A largely helical surface that mixes greasy side chains with charged ones poses a double problem: a binder must cover the nonpolar parts while leaving each charge either a partner or access to water. Here that surface belonged to a DUF2960 family protein from Gammaproteobacteria, and the binder was a nanobody. All structures were computed, and every verdict on binding came from a predicted score for the interface, not from measurement.

Target sequence: MARIVRYTYKSETKEIPFSFREFHGPFEAAAAAEGIDISDFDTMLKQVEMASNNPGAVKDFRHSYFTKLGFSKVRFVKED

Starting nanobody: EVQLLESGGGEVQPGGSLRLSCAASGFTSDNYIDSWYRQAPGKQREWVSVIFDESSKFYAESVKGRFTISRDNAKNTLYLQMSSLRAEDTAVYYCARFDIRGGRVILQSWGQGTLVTVKP

Structure prediction before any mutation:
């Protein structure tokens, strides 16, 4: 299934094709498109997941991390 | 040179309170992600809390509602306010600071640790 991710990074908005075969979600795909190494994020996320029983907290953590990297408005959009 | 120094540890009775401090020096960026970890004897280091900013704080379930992370940017100091302490909170507590550099999040340093002992 083809999907499009739209994101803003450092004031520049882009759209990229997306596949769940390659990425967990739109944030990870956006980071890869910008060539950003998220190895430390993956390590930290695993620790948070182990210590938390709340999927909403994990989602909010992911959002806060990528916002700190300079991403905003990261979402799936309808392909025209 | 980047240095983190934890302080404020000690012995406390169950139900007691402590405030840990993590003083940072040698850092030149103010775009940080700061966290607390702890390690009990014979166990792996575990994550306790992280702060992105005053509206973005996260806690391990085992400490939620009892511990509060905060940061004083003017003093370049990270805090962990611990209350309702339990025996299972006994551990060496470490701070860690992550910085964004060239579009990457990089671990700057681990602190030396401060021991918290909650008496049985």
């Amino acid at each position: 299934m083809a999907r499009i991710v739209r994101y803003t990074y450092k004031s520049e908005t882009k759209e990229i094709p997306f596949s769940f075969r390659e990425f967990h979600g739109p944030f990870e795909a956006a980071a890869a498109a910008e060539g950003i190494d998220i190895s430390d994020f993956d390590t930290m996320l695993k620790q948070v997941e182990m210590a938390s029983n709340n999927p909403g907290a994990v989602k909010d953590f992911r959002h806060s991390y990528f916002t700190k990297l300079g991403f905003s408005k990261v979402r799936f959009v309808k392909e025209d | 040179e980047v240095q983190l120094l934890e302080s404020g540890g000690g012995e406390v009775q169950p139900g007691g309170s402590l405030r840990l401090s993590c003083a940072a020096s040698g850092f030149t960026s103010d775009n940080y992600i700061d966290s607390w970890y702890r390690q009990a004897p014979g166990k792996q280091r575990e994550w306790v809390s992280v702060i992105f900013d005053e509206s973005s704080k996260f806690y391990a379930e085992s400490v939620k509602g009892r511990f509060t992370i905060s940061r004083d940017n003017a003093k370049n100091t990270l805090y962990l306010q611990m209350s309702s302490l339990r025996a299972e909170d006994t551990a060496v507590y470490y701070c860690a600071r992550f910085d964004i550099r060239g579009g990457r999040v990089i671990l700057q340093s681990w602190g030396q640790g401060t021991l918290v002992t909650v008496k049985p």

Numbering ran sequentially along each chain, without an antibody scheme. In the starting model, the binder's framework residues Tyr37 and Trp47 lay against target Gln47, while Phe52 and Phe58 of CDR2 covered target Phe61 and Ser64. CDR1 met target Tyr65 and Lys68, and CDR3 reached Met44 and Leu69. This nanobody was the first working design.

The first mutant changed glycine 103 to valine in CDR3, where the glycine had grazed target Tyr9, Ile36 and Leu69. The replacement was predicted to be neutral and was not kept. The valine only brushed target Gly35 and Ile36, apparently burying too little surface to matter.

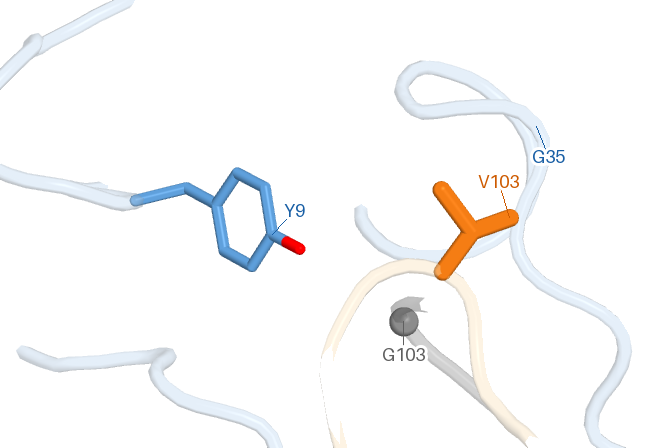
Glycine 103 to valine, with the old residue in gray, the new one in orange, and target Tyr9 and Gly35 in blue. In every panel, a dashed line is a polar contact in that particular model; the text goes by what most predictions agree on, which may be fewer bonds.

In CDR1, asparagine 31 to arginine altered a residue in light contact with target Lys68. This mutant was predicted to bind worse and was set aside. It could not be placed reliably on the target, so repulsion between arginine and the lysine was only a plausible explanation.

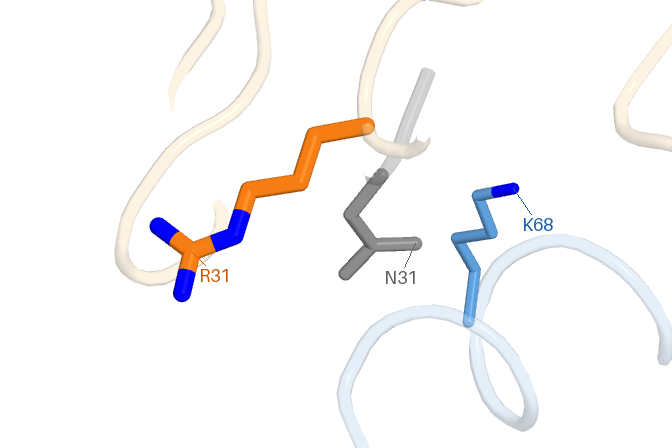
Asparagine 31 to arginine, shown with target Lys68.

Phenylalanine 58 to asparagine replaced a CDR2 ring that rested on target Asp60, Phe61 and Ser64. Predicted affinity was far lower, and the phenylalanine stayed. No trustworthy binding arrangement emerged. A small polar amide probably could not supply the nonpolar cover that the ring had given this patch.

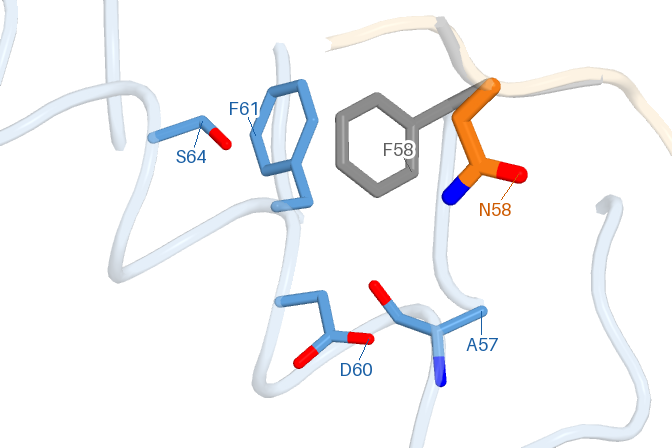
Phenylalanine 58 to asparagine, with the mutant overlaid on the earlier design's pose beside target Ala57, Asp60, Phe61 and Ser64.

Isoleucine 106 to threonine changed a CDR3 residue that just reached target Asp40. The score hardly moved, and the working design retained isoleucine. Threonine had no consistent target contact. Elsewhere, binder Asn31 gained a hydrogen bond to the backbone of target Lys68 and binder Val105 settled against Asp40, with no evident net benefit.

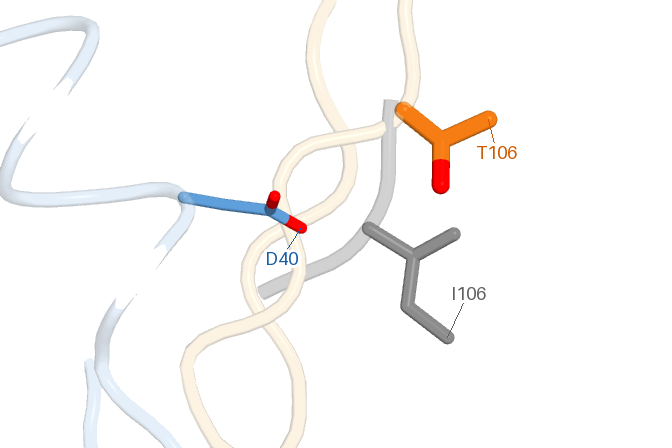
Isoleucine 106 to threonine, shown with target Asp40.

Next door, valine 105 to histidine replaced a side chain that lay against target Tyr65 and Leu69. This was predicted to be neutral and was not adopted. Histidine leaned on target Asp40 instead, perhaps trading one modest contact for another.

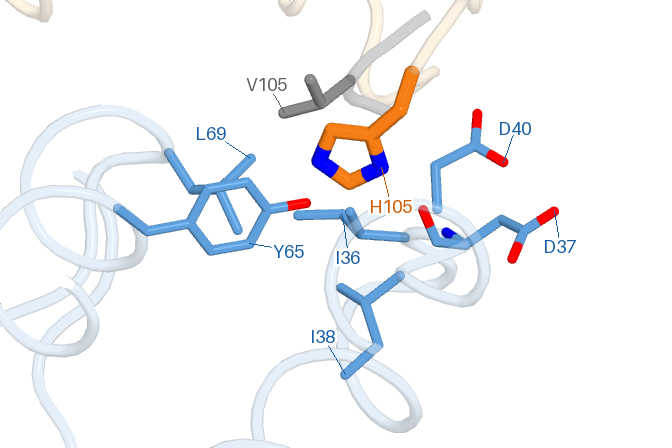
Valine 105 to histidine among target Ile36, Asp37, Ile38, Asp40, Tyr65 and Leu69.

Valine 105 to isoleucine added one carbon at the same contact with target Tyr65 and Leu69. Predicted affinity was about the same, so valine remained. Isoleucine touched target Asp40 and Tyr65, and the bond from binder Asn31 to the Lys68 backbone appeared again. The position seemed to accept some variation without rewarding it.

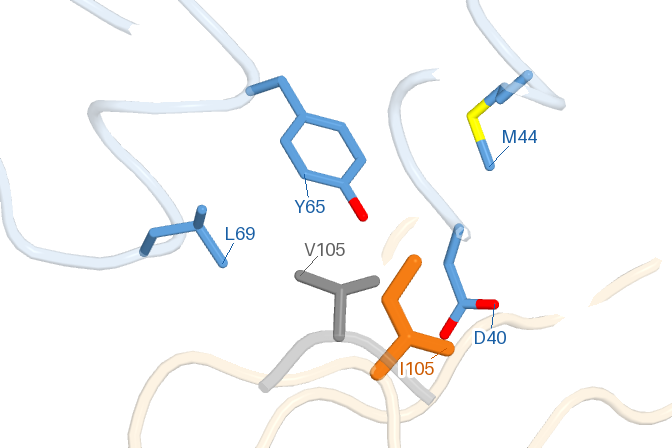
Valine 105 to isoleucine beside target Asp40, Met44, Tyr65 and Leu69.

A double mutant in CDR2 combined phenylalanine 52 to tryptophan with serine 56 to leucine. Phe52 had sat among target Phe61, Ser64, Tyr65 and Lys68, with a backbone hydrogen bond to that lysine, while Ser56 had skimmed Ser64. The pair was predicted to be strongly deleterious and was dropped. The model gave no dependable placement. Two larger side chains may have crowded the helix, although neither could be blamed individually.

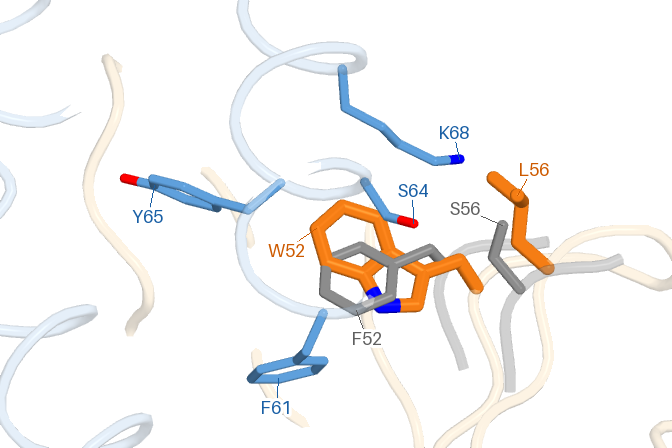
Phenylalanine 52 to tryptophan and serine 56 to leucine, with target Phe61, Ser64, Tyr65 and Lys68.

Valine 50 to phenylalanine enlarged a CDR2 residue that touched target Phe61. The mutant was predicted to bind better and became the working design. The ring reached target Met44 and Val48 as well as Phe61, probably filling out a hydrophobic patch. Binder Asn31 also bonded to the Lys68 backbone and binder Val105 met Asp40, while binder Ile33 lost its contact with Lys68.

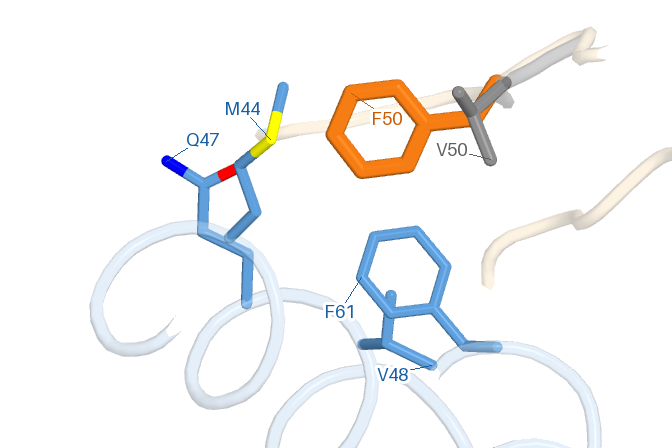
Valine 50 to phenylalanine, with target Met44, Gln47, Val48 and Phe61.

Glycine 102 to aspartate put a charge at a CDR3 position with no stable target contact. It was predicted to be neutral and was left out. The aspartate likewise found no partner, which may explain its lack of effect, and binder Phe98 lost its contact with target Met44.

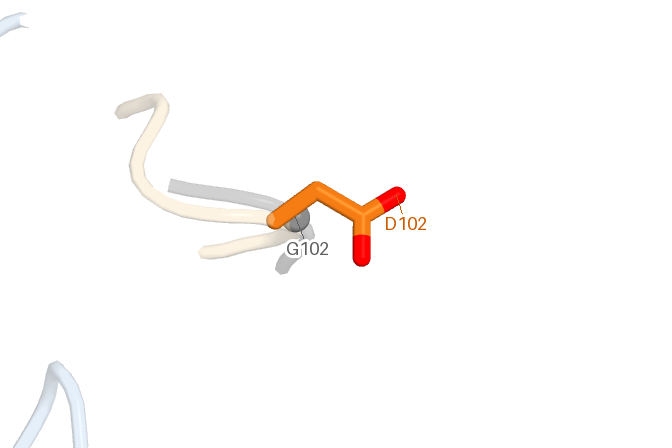
Glycine 102 to aspartate, with no target residue near enough to be drawn.

Three replacements then came together: phenylalanine 50 back to valine, serine 56 to asparagine, and phenylalanine 98 to arginine. Phe50 had covered target Met44, Val48 and Phe61, Ser56 had grazed Ser64, and Phe98 in CDR3 had rested on Met44. The combination was superior by the score, and all three were carried forward.

The nanobody shifted on the target. Arg98 formed a salt bridge with target Asp40, and Asn56 lay against target Ser64 and hydrogen-bonded to it, while Val50 scarcely reached Phe61. Binder Ile33 regained Lys68, and binder Tyr37 lost its packing against Gln47. The new polar pairings plausibly outweighed the lost ring, but their separate contributions were unknown.

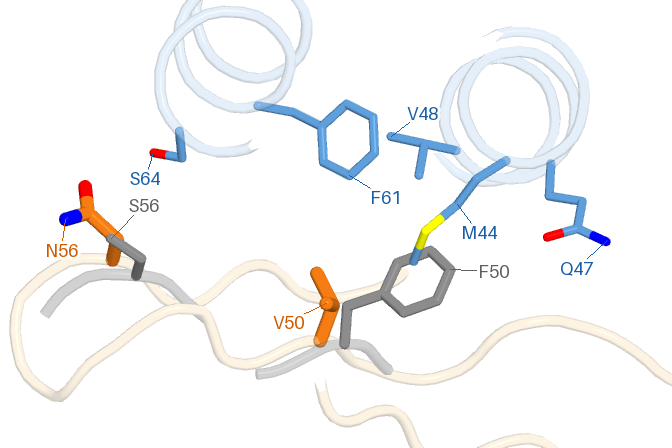
Phenylalanine 50 to valine and serine 56 to asparagine, with target Met44, Gln47, Val48, Phe61 and Ser64.

In CDR1, asparagine 31 to glutamine was paired with serine 35 to valine. Asn31 had been hydrogen-bonded to target Lys68, and Ser35 had lightly touched target Met44. This mutant was predicted to bind far worse and was discarded. Its position on the target was uncertain. The longer amide may have spoiled the hydrogen bond, or the branched valine may have crowded its surroundings.

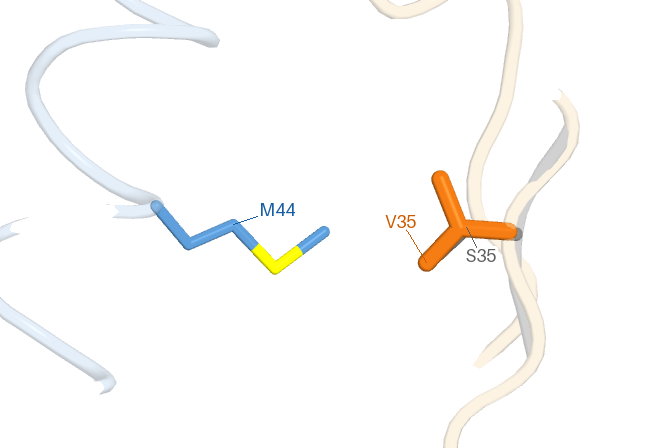
Serine 35 to valine near target Met44, with the mutant superimposed on the earlier design's pose.

Another mutant joined phenylalanine 58 to leucine with glycine 102 to aspartate. The ring had covered target Asp60, Phe61 and Ser64, and the glycine by now lay at the edge of target Lys10. Predicted affinity was higher, and both replacements entered the working design.

Leu58 held on to Asp60 and Phe61, and Asp102 made a salt bridge with Lys10. Binder Tyr37 again lay against target Gln47, while binder Asn56 lost its packing against Ser64. Leucine presumably preserved the nonpolar cover that asparagine could not, and the previously neutral aspartate now had a partner within reach. Neither replacement was tested alone in this background.

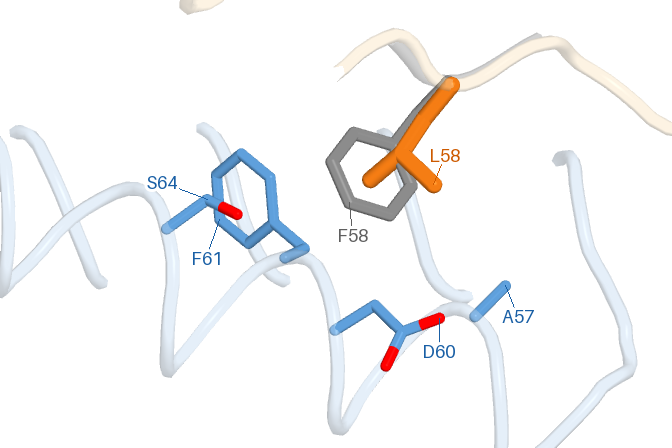
Phenylalanine 58 to leucine, with target Ala57, Asp60, Phe61 and Ser64.

Asparagine 31 to aspartate changed a binder amide that hydrogen-bonded to both the backbone and the side chain of target Lys68. The mutant was far inferior by the score and was not kept. Despite its opposite charge, aspartate made only glancing contact with the lysine. A likely reason was that asparagine can donate a hydrogen bond to a backbone carbonyl, whereas a carboxylate can only accept.

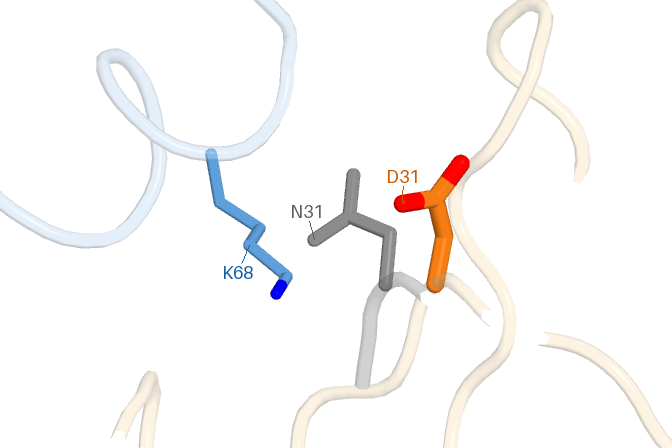
Asparagine 31 to aspartate, shown with target Lys68.

A triple mutant carried tyrosine 32 to aspartate in CDR1, with arginine 98 to leucine and isoleucine 100 to leucine in CDR3. The Tyr32 backbone had bonded to target Lys68, Arg98 had touched Met44 and paired with Asp40, and Ile100 had rested on Leu69. Predicted affinity was much lower, so the working design stood.

Asp32 hardly met Lys68. Leu98 contacted target Asp40, Met44 and Tyr65 without a salt bridge, Leu100 moved to Lys68, and binder Val50 exchanged Met44 for Phe61. The lost polar interactions could account for the decline, though no single replacement was isolated.

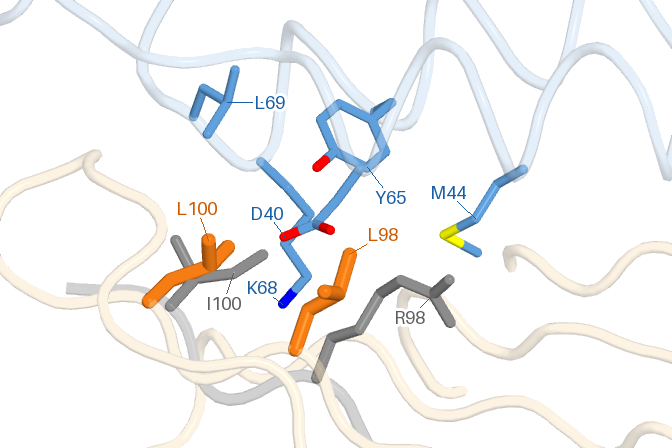
Arginine 98 to leucine and isoleucine 100 to leucine, with target Asp40, Met44, Tyr65, Lys68 and Leu69.

Isoleucine 106 to threonine was tried again, this time with the isoleucine making no persistent target contact. The replacement was predicted to be beneficial and was adopted. Threonine made no lasting contact either, so the contacts did not explain why a once neutral change now helped.

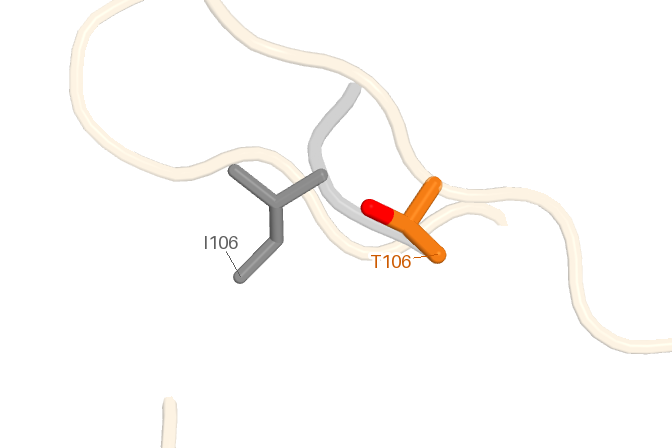
Isoleucine 106 to threonine, with no target residue close enough to be shown.

Valine 105 to leucine lengthened the CDR3 side chain that now lay against target Asp40. The mutant was predicted to bind worse, and valine was retained. Leucine only grazed Asp40, although binder Glu61 gained a contact with target Ser52. Since histidine and isoleucine had been tolerated earlier, leucine's shape or the altered background seemed a likelier cause than size alone.

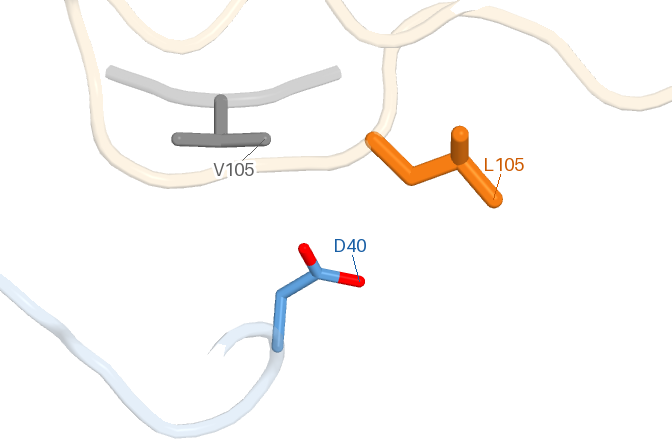
Valine 105 to leucine near target Asp40, with the old binder overlaid on the new pose.

The best design overall carried Asn56, Leu58, Arg98, Asp102 and Thr106, with position 50 returned to valine. It was predicted to bind far better than the starting nanobody, and its interface was modelled with confidence.

Final nanobody: EVQLLESGGGEVQPGGSLRLSCAASGFTSDNYIDSWYRQAPGKQREWVSVIFDESNKLYAESVKGRFTISRDNAKNTLYLQMSSLRAEDTAVYYCARRDIRDGRVTLQSWGQGTLVTVKP

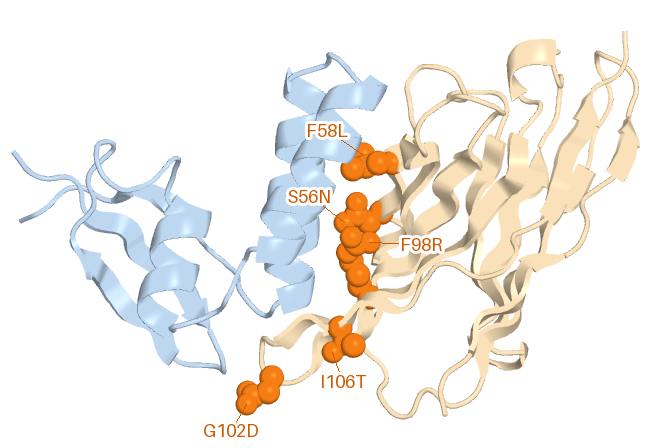
The whole final complex, with the target in pale blue, the binder in pale orange, and side chains that differ from the start as orange spheres.

The predictions favored a nonpolar center ringed by specific polar partners. In the center, binder Phe52, Ile33 and Ile100 covered the target stretch from Phe61 to Leu69, and position 58 needed a hydrophobic side chain such as leucine or phenylalanine. Binder Tyr37 and Trp47 held the region around target Gln47. Position 50 accepted valine or phenylalanine, with the ring preferred in the one direct comparison.

Around that center, the predictions favored binder Asn31 at target Lys68, Asn56 at Ser64, a positive Arg98 at Asp40 and a negative Asp102 at Lys10, although the last three helped only as parts of combined changes. Valine at 105 and threonine at 106 suited the later interface. The predictions argued against arginine or aspartate at 31, a small polar residue at 58, and leucine at 105. They also disfavored enlarging 52 and 56 together, or 31 and 35 together, and the combined change that gave up the Asp40 salt bridge and a hydrogen bond to Lys68.